Client: Which surface of the target does my minibinder cover? The target is the competence/damage inducible protein CinA from Haploplasma axanthum.

Target sequence: MIQIIESLKEKHLKIAFAESMTGGYLSECITRHNGASRIFSGSIVAYTKDMKINILKVKSKTIDEKTVISNEVATEMVLGLKKLIEADIYISVTGNAGPTYDIGTNKFECYIGYLFLDEFKIIHHIFENNDRLANIKKVEKLIEEEIKKSLSILW

Starting binder: MYVIFEITSNGREVERLQLPRAAISDEEIQELTDLFERRAERLHELGMKDVSFSVEVTRRPRN

Predicted starting complex, target first:
Amino acid sequence: MIQIIESLKEKHLKIAFAESMTGGYLSECITRHNGASRIFSGSIVAYTKDMKINILKVKSKTIDEKTVISNEVATEMVLGLKKLIEADIYISVTGNAGPTYDIGTNKFECYIGYLFLDEFKIIHHIFENNDRLANIKKVEKLIEEEIKKSLSILW
Amino acid sequence: MYVIFEITSNGREVERLQLPRAAISDEEIQELTDLFERRAERLHELGMKDVSFSVEVTRRPRN
């Protein structure tokens, strides 16, 4: 994370999060470092369905048709974040890290929305285990990889 | 612009489809997204580890 923060400072880029299952972990991974305020625009912890609908303006119809754990909801979360916070990199996360399955599934999984300039990516990741904290940390590692790609491509 | 569909396991490419964005409709993107997502889930069910699926719209094609 330190290398990413220093590269964001050098390039004058800012990052923002819309977090659900990660509960603020992504934001804290940045704010634990000195000088984070230069590159961190803030975050919304939209942990509940109502927070996704009312704050991030995720459509209730999308949730009804696709569930909160879907590429469509992750997409709408990142777009809603962009309307609320001025940044360069916007990231959303929704999923289930375990150890309890959602109704109708036997897997733990997440969707990550990643928006940088006019480029957009959705990642669906299926976790190997039911270790909730390990799965949250895995999401952070996946996000670091995507940020590194964006910084490398630019320069 | 390009649309890239990708499945990885353990950080390694398993499958990729890259198309010019202009060559594919939004509906076709959704159909391919659903197809790749089902395939990623099946690979996970068959025992592949650390499976991810992604769809990306980008100016940078991959080689």

Consultant: It covers the target's strand from E119 to I126 and nearby loops. The binder's third strand pairs with it through backbone hydrogen bonds, while the binder's first helix reaches target K107, Y111, H124 and I126. All structures and binding effects here are computed, not measured, and may be mistaken.

Client: What do E37N and E56D do to the binder?

Consultant: Predicted affinity is about the same, so the starting design remains the running best. The shorter N37 keeps a hydrogen bond to target H124 but loses the packing there and its contact with target Y111. D56 rests against target K121, as E56 does.

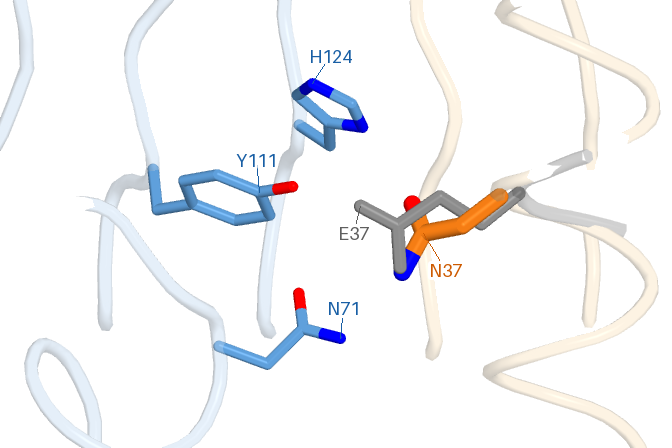
E37N near target N71, Y111 and H124, with the old side chain gray, the new orange and target residues blue. Here and below, any dashes link polar atoms that lie close in one sampled model; a bond that most other predictions lack is treated as absent in the text.

Client: And F53I with E56Y?

Consultant: The pair comes out behind in the prediction and is dropped. I53 keeps its backbone bond and packing with target H124, and Y56 still lies against target K121, but binder E37 loses target Y111. Removing a negative charge beside a lysine may contribute, though neither edit is isolated.

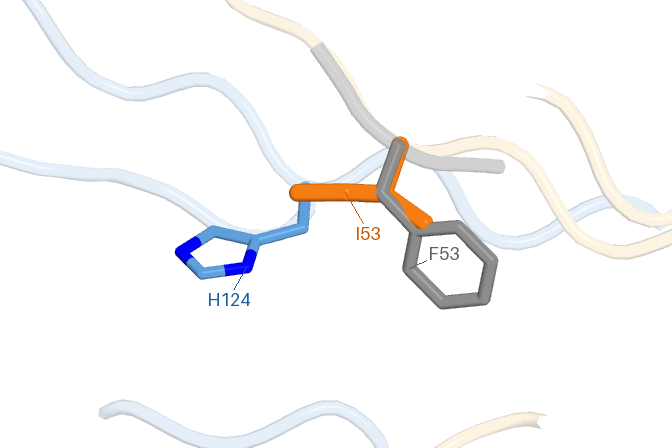
F53I beside target H124.

Client: What about S52A and R62A?

Consultant: That is a large predicted loss, with no reliable bound arrangement. Alanine cannot make binder S52's hydrogen bond to target H125. Removing R62 should, if anything, ease repulsion from target K121 and K149, so I suspect the missing hydroxyl, without proof. Neither edit stays.

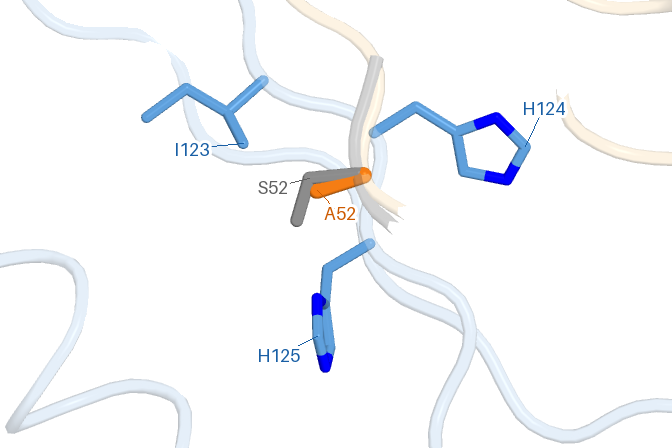
S52A overlaid on the earlier design's pose, near target I123, H124 and H125.

Client: How do H44F and V51L fare?

Consultant: The modelled interaction gets stronger, making this the running best. Where binder H44 touches only target I126, F44 also lies against target K107. A nonpolar ring plausibly suits both the isoleucine and the lysine's hydrocarbon stem. L51 keeps valine's backbone bonds to target H125 and I126, and the credit cannot be divided.

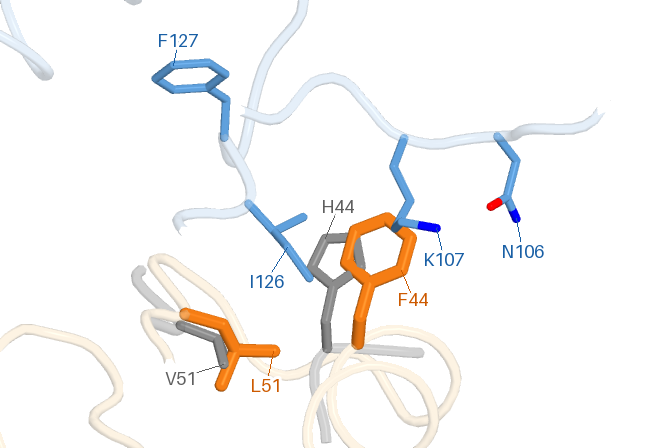
V51L and H44F near target N106, K107, I126 and F127.

Client: Suppose I add E41R and R59P?

Consultant: Predicted affinity is much lower, so both are discarded. Binder E41 forms a salt bridge with target K107; R41 puts a like charge there, though it gains a bridge to target E109 and a hydrogen bond to target Y111. P59 merely touches target D118, giving up arginine's salt bridge to it and the backbone bond to target E119. Proline has no backbone NH to donate.

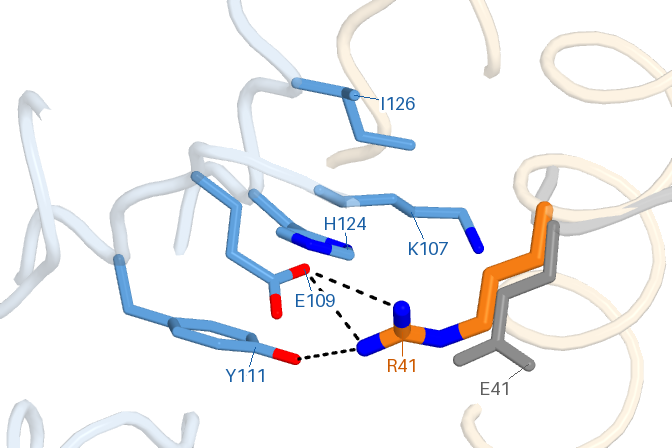
E41R among target K107, E109, Y111, H124 and I126.

Client: What happens with M1Y and V55Q?

Consultant: They fall far behind in the prediction, leaving no trustworthy placement, and are dropped. In the running best, binder M1 touches target D118 and binder V55 pairs with the backbone of target I122. Glutamine is polar and favors strands less than valine, so it might unsettle the pairing, but either edit could be responsible.

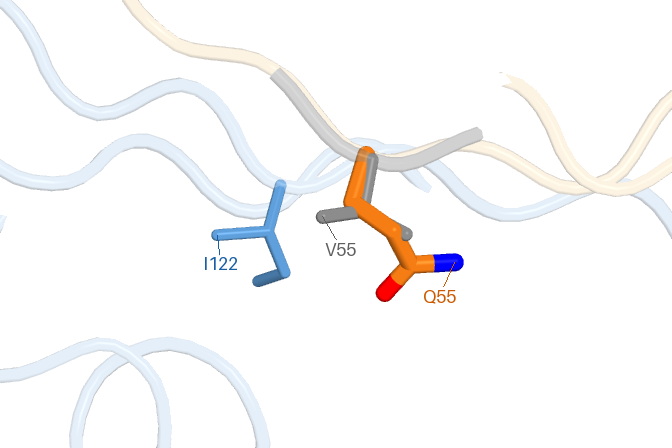
V55Q overlaid on the earlier design's pose, beside target I122.

Client: And L19E alone?

Consultant: It brings a predicted gain and joins the running best. Position 19 lies in the binder's second strand, where neither leucine nor glutamate touches the target consistently. The contacts do not explain this result.

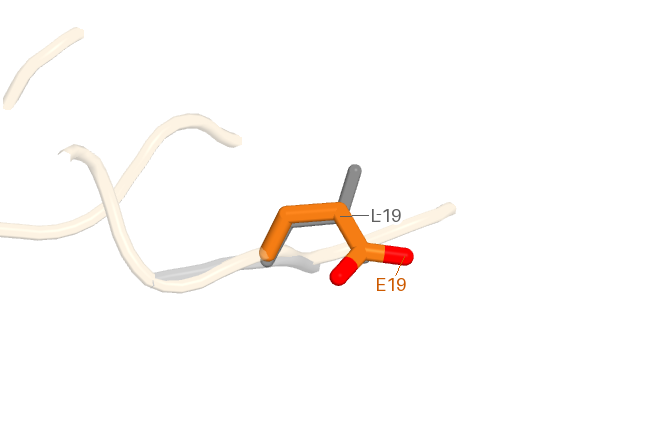
L19E, with no target residue near enough to draw.

Client: What does the trial with K49R and L51I show?

Consultant: The prediction is essentially level, and neither is adopted. Both swaps preserve the chemistry: R49 rests on target E128 as lysine does, and I51 retains the backbone bonds to target H125 and I126.

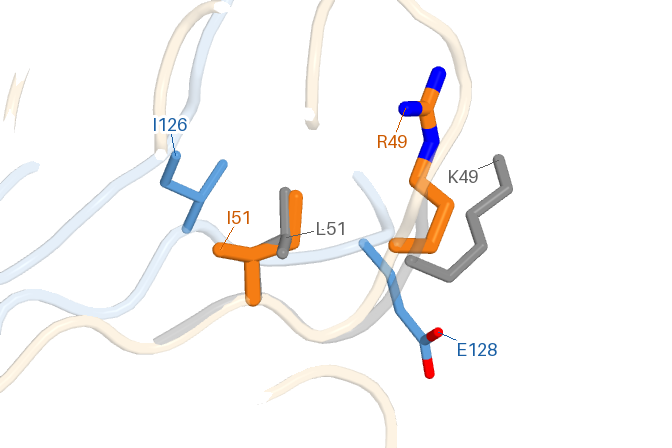
L51I and K49R near target I126 and E128.

Client: How about F53M and V57L?

Consultant: Together they come out ahead in the prediction and enter the running best. Both sit in the pairing strand, where backbone bonds persist from binder 53 to target H124 and from binder 57 to target F120. These flexible nonpolar side chains may fit better, but no new contact accounts for the gain.

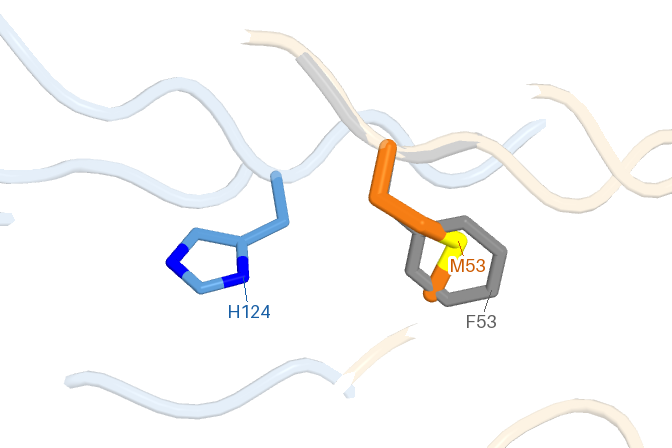
F53M beside target H124.

Client: What if I then make F44L and L57A?

Consultant: The modelled interaction weakens, so the running best stands. L44 still touches target I126 but no longer target K107. A57 keeps its backbone bond to target F120, while binder M1 loses target D118. Reduced nonpolar bulk at either position could be the cause.

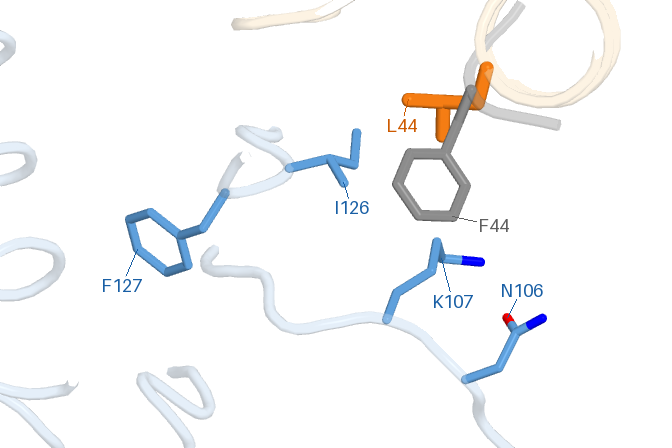
F44L near target N106, K107, I126 and F127.

Client: And M53L with L57F?

Consultant: Predicted affinity hardly moves, and they are not carried forward. The backbone bonds to target H124 and F120 remain, suggesting that both positions accept more than one sizeable nonpolar side chain.

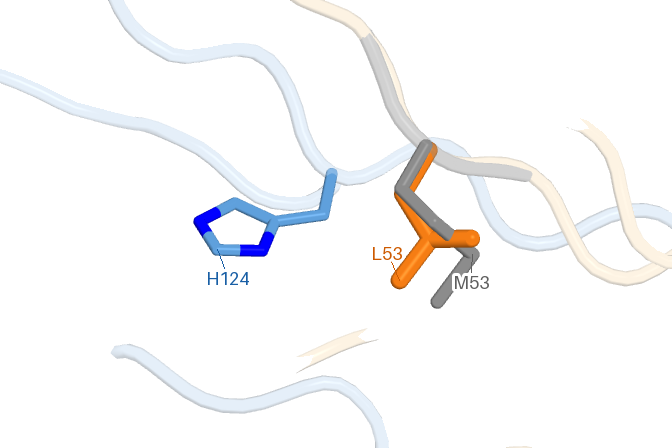
M53L beside target H124.

Client: Where do F44Y and L57K land?

Consultant: Far behind in the prediction, so neither is kept. Y44 retains the packing against target K107 and I126 and adds a hydrogen bond to the backbone of target N106. K57 still pairs with target F120 but replaces a nonpolar side chain with a charged one. That makes K57 the likelier culprit, although this trial cannot separate them.

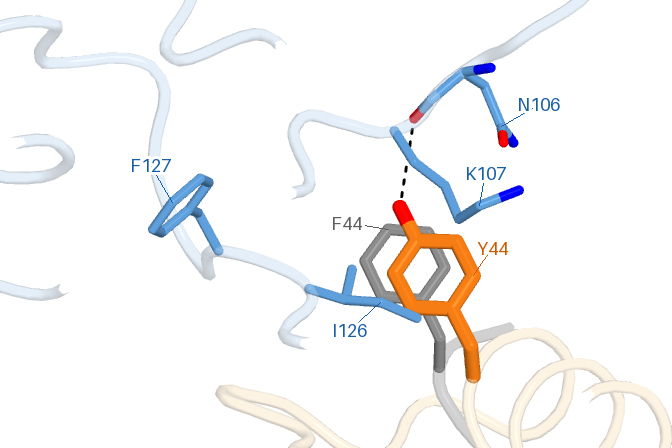
F44Y near target N106, K107, I126 and F127.

Client: What comes of S54G and L57Q?

Consultant: A predicted loss, leaving the running best unchanged. Binder S54 nestles against target K121 and I123, whereas glycine only grazes target I122 and I123 and may loosen the strand. Q57 keeps the backbone bond to target F120, but its polarity could also hurt.

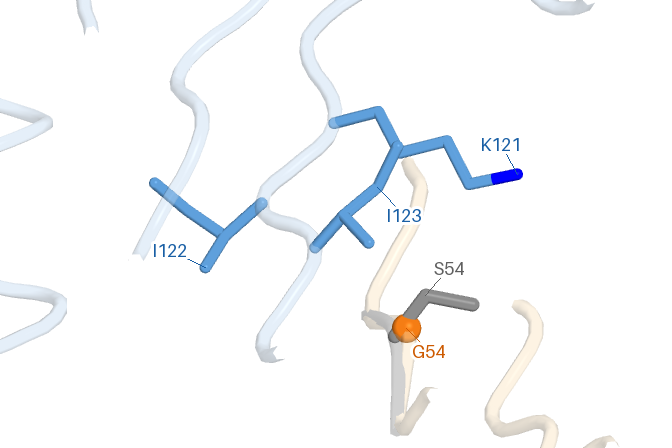
S54G near target K121, I122 and I123.

Client: And F44Q with R59V?

Consultant: The modelled interaction gets much weaker, and both are set aside. Q44 touches target I126 but loses target K107. V59 only brushes target E119, lacking arginine's backbone bond there and its salt bridge to target D118. Both trials that replace R59 fare very poorly in the prediction, which suggests it matters, though each includes another edit.

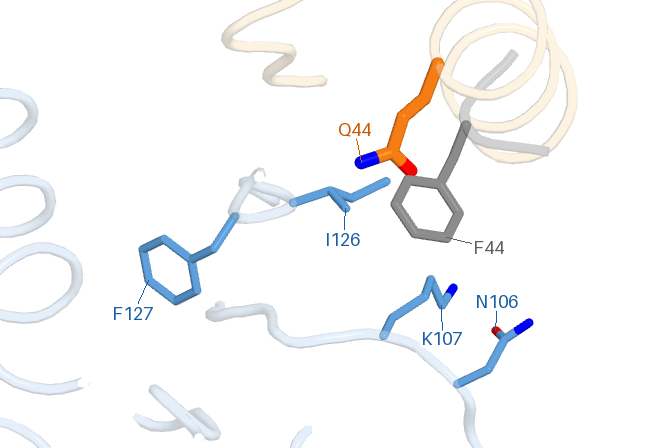
F44Q near target N106, K107, I126 and F127.

Client: What do A40K and F44P give?

Consultant: Lower predicted affinity, so they are not retained. Binder A40 scarcely reaches target I126, while K40 makes a hydrogen bond to target H124. P44, however, loses the ring's contacts with target K107 and I126, and proline may distort the binder's helix.

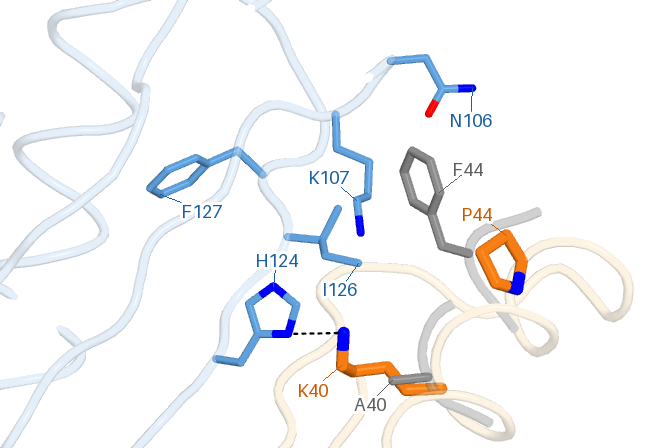
F44P and A40K near target N106, K107, H124, I126 and F127.

Client: What about L57M?

Consultant: The prediction shows no real change, so leucine stays. M57 keeps the backbone bond to target F120; elsewhere, binder D50 gains a hydrogen bond to target H125 and binder M1 loses target D118. Methionine appears to be an adequate nonpolar substitute.

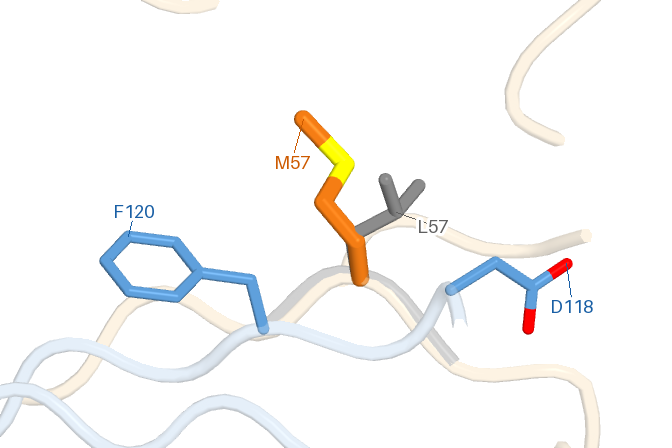
L57M near target D118 and F120.

Client: Which design is best overall?

Consultant: The one carrying L19E, H44F, V51L, F53M and V57L. Its predicted affinity is far higher than the starting design's, and its interface is modelled with confidence.

Final binder: MYVIFEITSNGREVERLQEPRAAISDEEIQELTDLFERRAERLFELGMKDLSMSVELTRRPRN

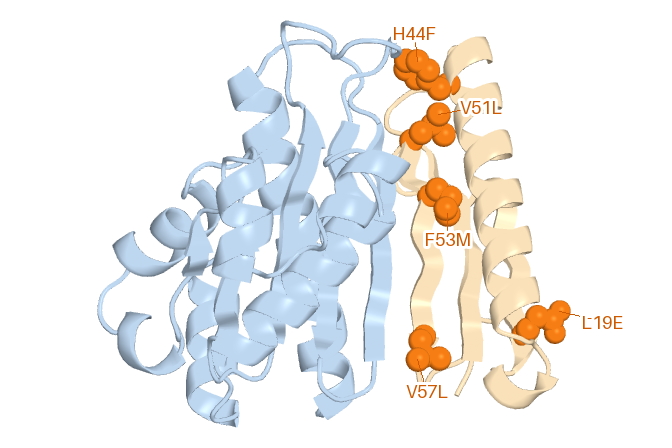
The final complex, with the target pale blue, the binder pale orange and side chains that differ from the start as orange spheres.

Client: So what does this target want from a binder?

Consultant: The predictions favor a strand whose positions 51, 53, 55 and 57 pair with the backbones of target I126, H124, I122 and F120. Nonpolar side chains suit those positions, with leucine or methionine fitting at 57. Between them, the favored designs keep binder S52 bonded to target H125 and binder S54 against target K121 and I123.

Around the strand, they favor binder F44 across target K107 and I126, a hydrogen-bonding side chain at 37 for target H124, and complementary charges: binder E41 with target K107, binder D50 with target K138, binder E56 with target K121, and binder R59 with target D118. Glutamate is also preferred to leucine at binder 19, for reasons unexplained.

Since most edits come in pairs, the cautions are tentative. The predictions argue against polar or charged side chains at binder 55 and 57, alanine at 52 or 57, glycine at 54, proline at 44, a positive charge facing target K107, and giving up the binder's ring at 44 or its arginine at 59.